Side chain swaps in a minibinder against a DUF2171 domain-containing protein

The target is a DUF2171 domain-containing protein from Nitrososphaerota, or possibly one domain of it: MTDSVENWESIIHKTVRAKDGHLIGSVDAVDDTAVLISTEGARTHYRIPKHIVESFDGHEVILNAPSVKLERFKGGSAEGFSEIR

The starting binder has 93 residues: GRPERYSLDLRLYDARGGRPPLMAMRGFFVAEDERFVRRLRRRLRRERRRLARKGIVLEHEIEPVDASDVLSEEEFLRRLAFVFRSLRRLLRQ

Predicted complex (target, then binder):
């Protein structure tokens, strides 16, 4: 299977779980190569390559990696919008 | 007045007519008043103009919604900053 998700936009705002069943968070956005995910409360952000996504059943996205292996995909919030406050 | 809840839908396209979009985002937030939303719209219009000079079409829509899982203003801005950082990485390719 070359594409684990038929419509990548349909995963936006859907729940994300790691291979080990651990709840990671939800999908913020998708781009042409990656899925952007935030944990609850937006404390941690991930940029997950699409090839790491194993499946989507209409409700949950499952990653093909256990939660401990996701550390390398973490990113912090960037500055650039604080002036809106 | 009561804080209002909003959705932001954002999509980016290559102006040459590419589909699917280069990036799609959806987020939900609570704003304490209309000033936050007005400033957010203004900032997004500025980004749209900047991206248009680079051949990228930014479409954005902010609407009141009845959503239960929402971010505070500060949490939402952190998410938005992360999304735009990822966009800038994408556009450097």
């Amino acid at each position: 299977m070359t594409d684990s998700v038929e419509n990548w936009e349909s995963i936006i705002h859907k729940t994300v779980r790691a291979k080990d069943g651990h709840l990671i968070g939800s999908v913020d956005a998708v781009d042409d190569t990656a899925v952007l995910i935030s944990t609850e409360g937006a404390r941690t952000h991930y940029r997950i390559p699409k090839h790491i996504v194993e499946s989507f059943d209409g409700h949950e996205v499952i990653l093909n990696a256990p939660s401990v292996k996701l550390e390398r995909f973490k990113g912090g919030s960037a500055e650039g919008f604080s002036e809106i406050r | 007045g009561r804080p209002e809840r909003y959705s932001l839908d954002l999509r980016l396209y290559d102006a040459r007519g590419g589909r699917p979009p280069l990036m799609a985002m959806r987020g939900f937030f609570v704003a304490e008043d209309e000033r936050f939303v007005r400033r957010l719209r203004r900032r997004l219009r500025r980004e749209r103009r900047r991206l248009a000079r680079k051949g990228i079409v930014l479409e954005h829509e902010i609407e009141p919604v009845d959503a239960s899982d929402v971010l505070s203003e500060e949490e939402f801005l952190r998410r938005l900053a992360f999304v735009f950082r990822s966009l800038r990485r994408l556009l450097r390719q």

At the site, the binder's second strand pairs with the target's backbone at D28, V30 and D32, with target E9 and H13 nearby. The binder's second helix crosses target L36 and H45 to R47, and both binder helices meet the target's C-terminal stretch, which includes F81, E83, I84 and R85. All structures and effects here are predictions, with no binding measurements behind them. Each design is built on and compared with the reference, meaning the best design so far, initially the starting binder.

The first design, L80F, is predicted to be harmful. Leucine in the binder's second helix rests against target F81, while phenylalanine finds no steady partner. The first helix also loses contacts with target E83 and I84, which suggests that the larger ring disturbs how the two helices hold the target's tail.

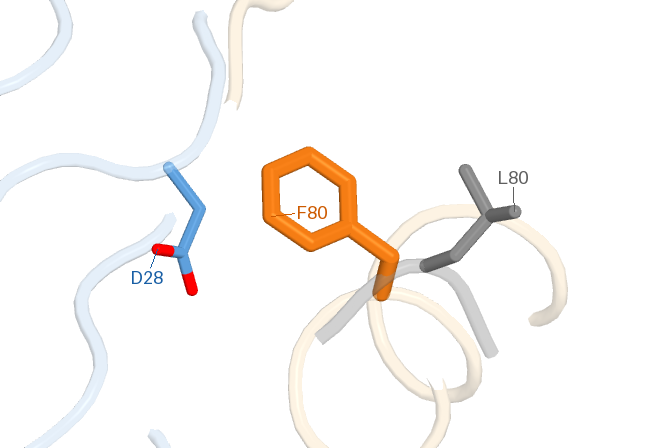
L80F near target D28, with the old binder overlaid on the new pose; in close-ups the old side chain is gray, the new one orange and target residues blue. Throughout, dashed lines are the polar contacts of just the one model drawn; the text follows the consensus of the predictions, so the two can differ.

L22F is predicted to be harmless, with no gain either. This position in the binder's second strand hydrogen bonds to target D32 backbone to backbone, a bond that either side chain allows. The reference stays.

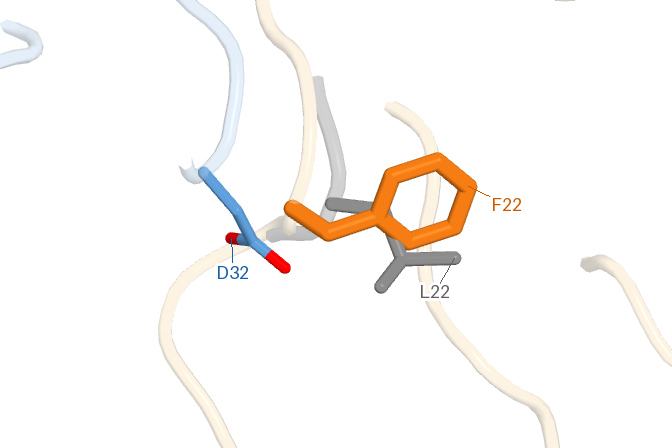
L22F beside target D32.

For R26P/R43E, the prediction is very harmful, and the binder has no reliable placement. In the reference, binder R26 pairs with the backbone of target D28. Binder R43, in the first helix, forms a salt bridge with target E83, bonds to the G80 backbone and lies against F81 and I84. Proline lacks a backbone NH for strand pairing, and glutamate would bring negative charge toward E83, so either swap could be responsible.

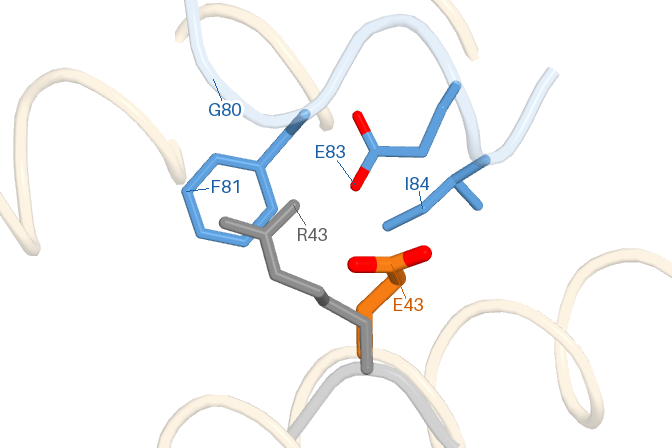
R43E overlaid on the reference pose, with target G80, F81, E83 and I84.

L80I comes out as harmful in the prediction. Isoleucine touches target F81 just as leucine does, and binder L44 now reaches that ring too, but binder L40 loses target I84. Branching next to the backbone may suit this helix position less well, so being hydrophobic is apparently not enough.

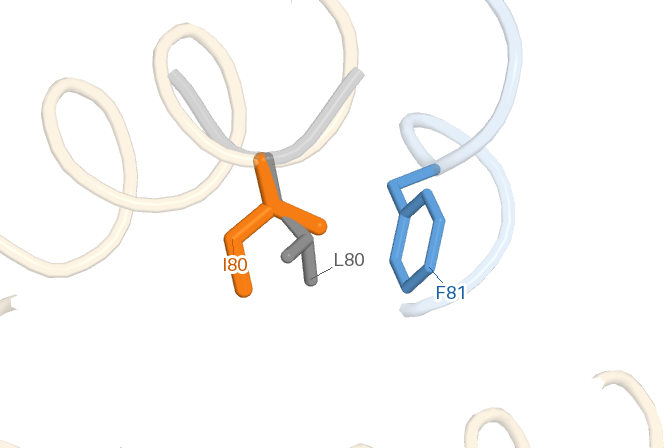
L80I with target F81.

R43Y/L80R is predicted to be strongly harmful, leaving the binding pose uncertain. Tyrosine cannot reproduce the salt bridge from binder R43 to target E83, and arginine puts a charge where binder L80 meets the target's hydrophobic F81. Both are plausible costs, and this design cannot separate them.

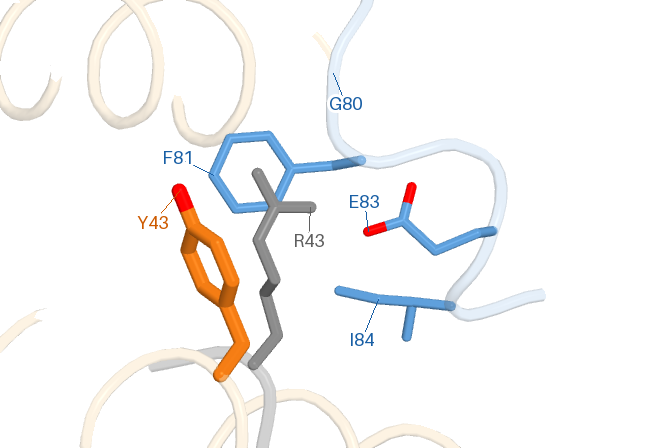
R43Y overlaid on the reference pose, with target G80, F81, E83 and I84.

With L77M, the predicted effect is harmful. Leucine in the binder's second helix touches target F81, I84 and R85, whereas methionine keeps only the first two. Binder R79 gains a backbone bond to target D28, but binder R39 and R43 lose their polar links to target I84 and E83. The more flexible side chain may support the tail less well.

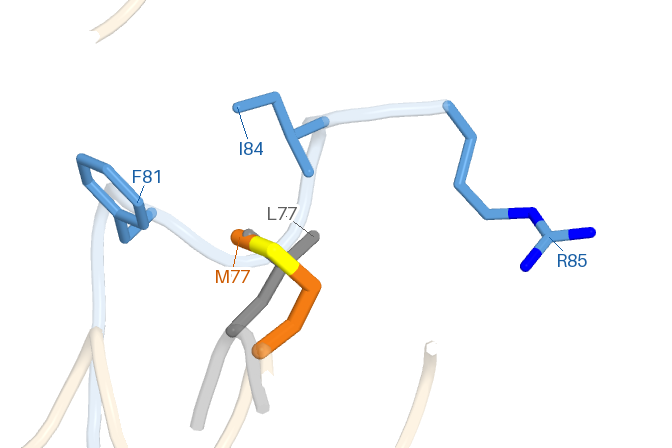
L77M with target F81, I84 and R85.

L22I is predicted to be harmless. The binder strand keeps its backbone bond to target D32, and isoleucine adds some direct contact with that residue, without any apparent benefit. The swap is not kept.

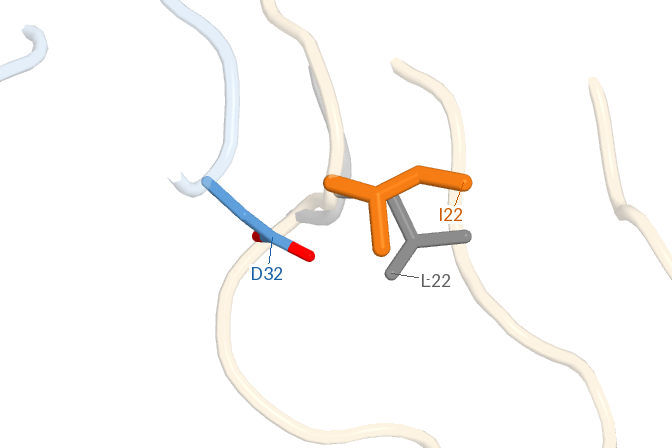
L22I beside target D32.

The prediction for F28E is also harmless. Phenylalanine in the binder's second strand leans on target H13, and glutamate keeps that contact while adding a hydrogen bond. Histidine can partner both aromatic and polar groups, which may explain the even trade. The reference is unchanged.

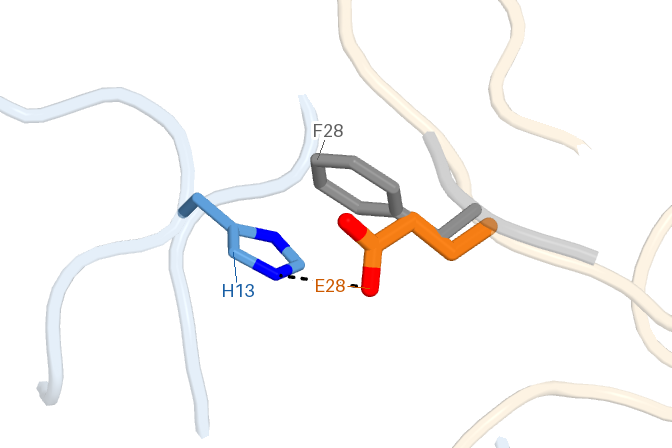
F28E with target H13.

A24S/L40I is predicted to be harmful, and the model cannot place this binder with confidence. In the reference, A24 in the binder strand touches target E9 and pairs with the V30 backbone, while L40 in the first helix touches target I84. Serine makes the first spot more polar and isoleucine reshapes the second, but the cost cannot be assigned to either.

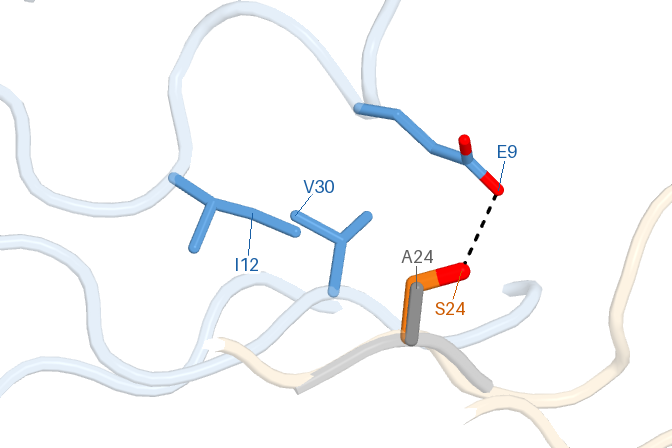
A24S with target E9, I12 and V30.

D33S/S86V is predicted to be very helpful. Binder position 33 is in a loop and has no lasting target contact before or after. In the second helix, binder S86 touches target L36 and hydrogen bonds to R47, whereas valine makes nonpolar contact with both. Binder R89 is no longer close to the like-charged target R47, and binder F36 and R78 pick up target R85 and A42. A better hydrophobic fit at position 86 is a reasonable guess, though D33S could contribute through charge or loop shape. Both swaps go into the new reference.

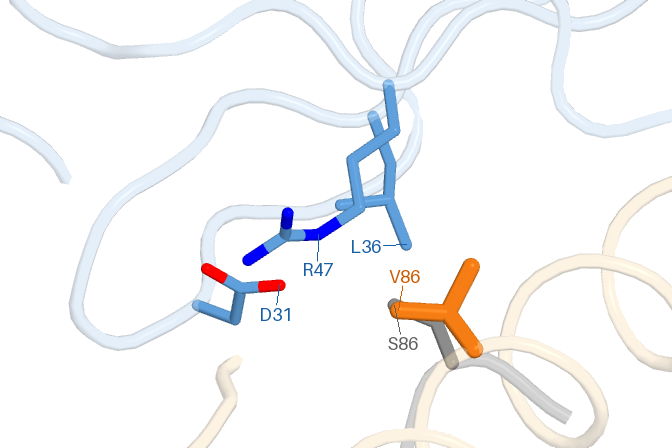
S86V with target D31, L36 and R47.

R43K/F82L is very harmful by prediction, with no dependable pose. Lysine keeps the charge that binder R43 offers target E83, but has less reach and fewer hydrogen bonding options. Leucine removes the ring that binder F82, in the second helix, lays across target L36, H45 and Y46. Both swaps look conservative, yet together they are not tolerated.

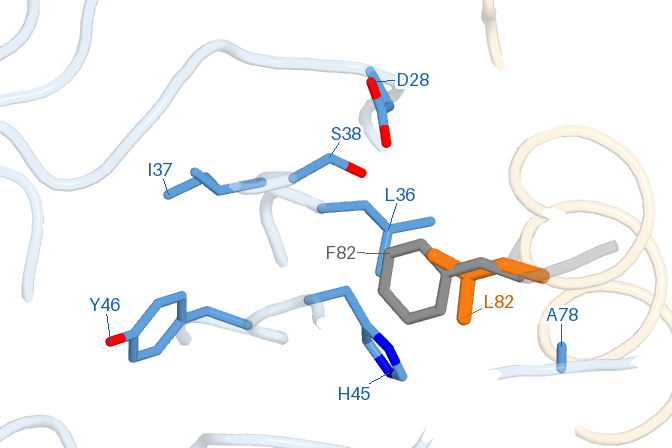
F82L with target D28, L36, I37, S38, H45, Y46 and A78.

A81P is predicted to be severely harmful, and again no clear binding pose emerges. The small alanine in the binder's second helix nestles against target A78, E79 and F81. Proline removes a helical hydrogen bond and probably distorts the helix just where it meets the target.

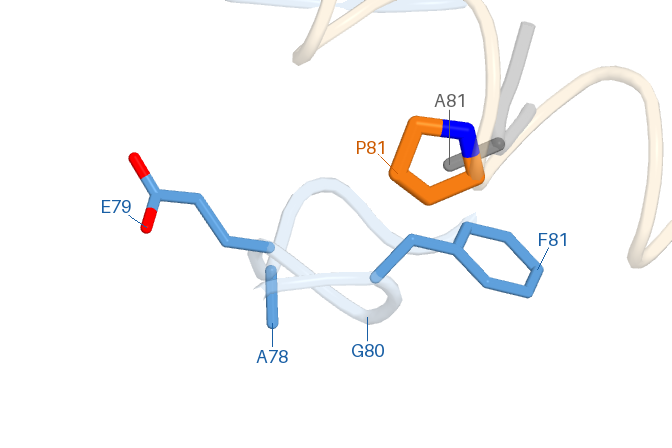
A81P with target A78, E79, G80 and F81.

The single swap A24V is predicted to be helpful. Valine keeps the binder strand's backbone pairing with target V30 and its contact with E9, and also reaches target I12. Next door, binder M23 gains target L36. Valine suits strands, and its extra methyl groups seem to fill space that alanine leaves open. This design becomes the reference.

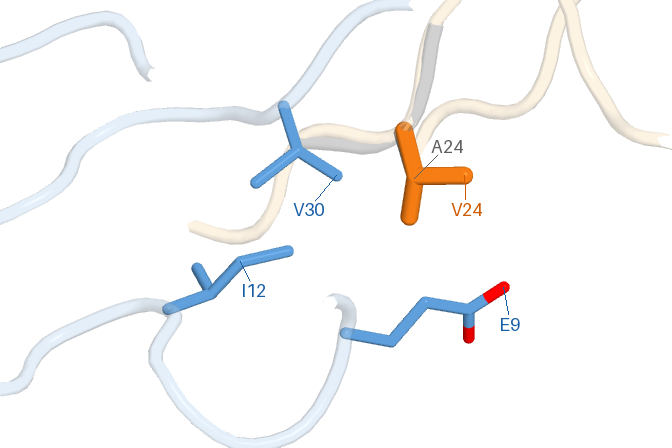
A24V with target E9, I12 and V30.

For R11D/E74M, the predicted result is very harmful. R11, in the binder's first strand, forms a salt bridge with target E9, and aspartate turns that into a meeting of like charges. E74, in the binder's second helix, forms a salt bridge with target R85, which methionine merely touches. Losing two charge pairs likely explains the result, though their shares are unknown.

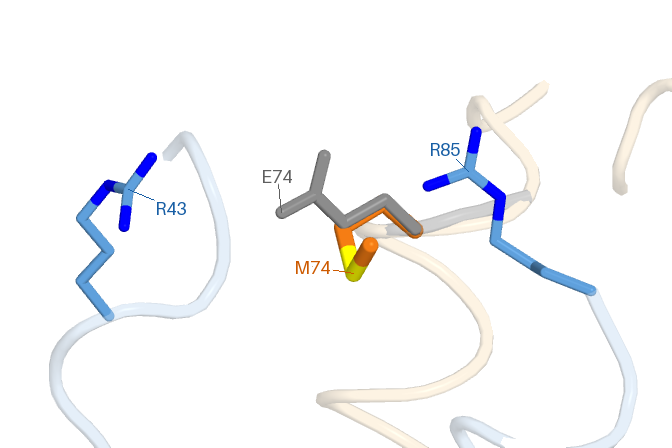
E74M with target R43 and R85.

R78D/L80R is predicted to be strongly harmful, and the binder's position becomes unreliable. In the reference, R78 in the binder's second helix bonds to the backbone of target G41 and touches A42, though it sits near the like-charged target R43. Aspartate could ease that repulsion but cannot donate the same bond. Arginine at binder position 80 again replaces a nonpolar contact with target F81, making it a suspect, although it is never tested alone.

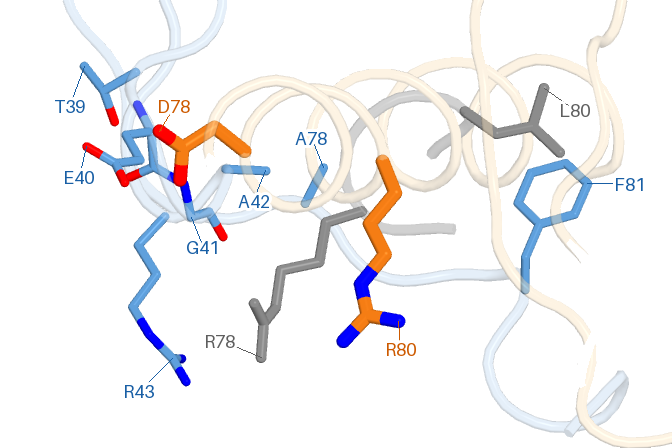
R78D/L80R overlaid on the reference pose, with target T39, E40, G41, A42, R43, A78 and F81.

M23F turns out very harmful in the prediction. Methionine in the binder's second strand touches target D31 and L36, and phenylalanine keeps both and adds A29. Elsewhere, binder R39 and E75 lose backbone bonds to target I84 and G41, and binder R78 trades its contact with target A42 for a backbone bond. The rigid ring may shift the binder, but the contacts do not fully explain so large a loss.

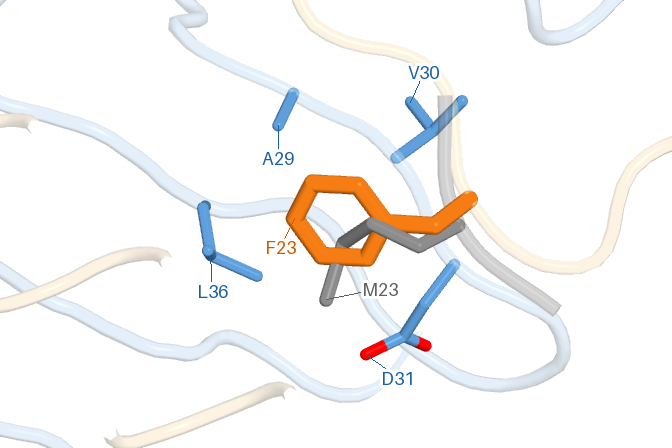
M23F with target A29, V30, D31 and L36.

L77V/R79Y is predicted to be very harmful. At binder position 77, valine keeps leucine's contacts with target F81, I84 and R85. Farther along the helix, binder R79 forms a salt bridge with target D28, bonds to S26 and the T39 backbone, and touches S38 and A42. Tyrosine gives up that network, touching target D28 and H45 and bonding only to the D28 backbone. That looks like the larger cost, but valine may contribute, since L77M alone is also harmful.

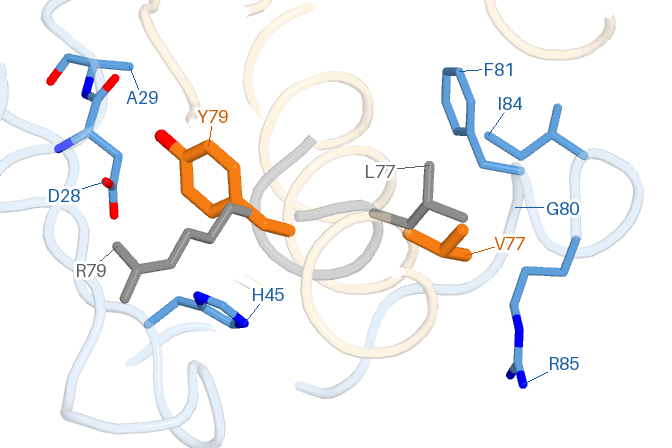
L77V/R79Y with target D28, A29, H45, G80, F81, I84 and R85.

F84M is harmless as far as the prediction goes. Both side chains reach from the binder's second helix to target F81, so an aromatic ring seems unnecessary here. Binder V83 gains target A29 while binder R39 loses its bond to the I84 backbone, and the reference stays.

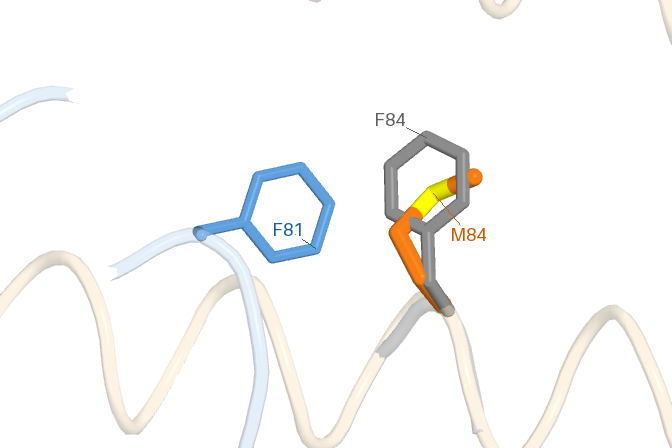
F84M with target F81.

L22F/R85K is predicted to be harmless too. Binder position 22 keeps its backbone bond to target D32. In the second helix, binder R85 bonds to the backbone of target G76 and S77 and touches A78, while lysine bonds to G75 and S77 instead. This glycine-rich loop appears to accept either positive donor. Neither swap is carried forward.

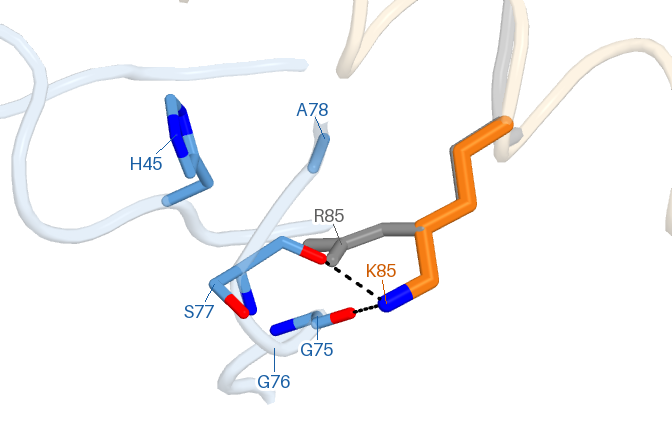
R85K with target H45, G75, G76, S77 and A78.

The best design overall is A24V/D33S/S86V, predicted to be a large improvement on the start, with a confidently modelled interface: GRPERYSLDLRLYDARGGRPPLMVMRGFFVAESERFVRRLRRRLRRERRRLARKGIVLEHEIEPVDASDVLSEEEFLRRLAFVFRVLRRLLRQ

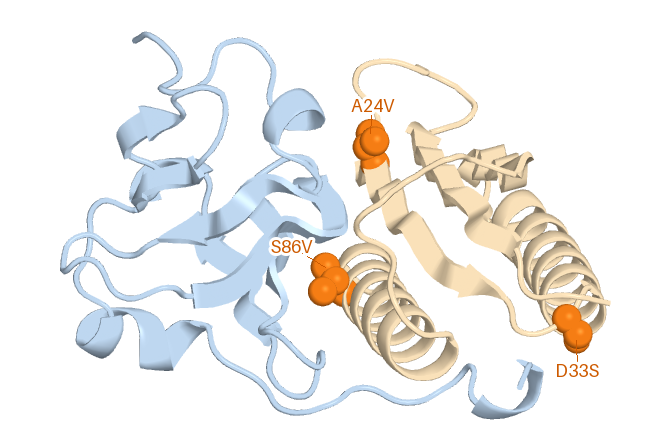
The final complex, with the target in pale blue, the binder in pale orange and side chains that differ from the start as orange spheres.

Taken together, the predictions favor a binder strand paired with target D28, V30 and D32, with flexible methionine at binder position 23 and valine at 24 reaching target I12. Over target L36, H45 and R47, they favor binder F82 and V86, with the caveat that V86 arrives together with S33. Around target F81 and I84, they favor leucine at binder positions 77 and 80 and a small alanine at 81, with L40 retained alongside.

The favored designs also keep their charge pairs: binder R11 with target E9, binder R43 with target E83, binder E74 with target R85, and binder R79 with target D28. The evidence for these comes from double swaps, so their individual worth is uncertain.

There is more freedom at binder position 22 (leucine, isoleucine or phenylalanine), 28 (phenylalanine or glutamate), 84 (phenylalanine or methionine) and 85 (arginine or lysine). The predictions argue against proline in the contacting helix or paired strand, phenylalanine at binder positions 23 and 80, and like charges facing each other in place of salt bridges. Around the target's F81, even similar hydrophobic side chains at binder positions 77 and 80 are expected to cost something.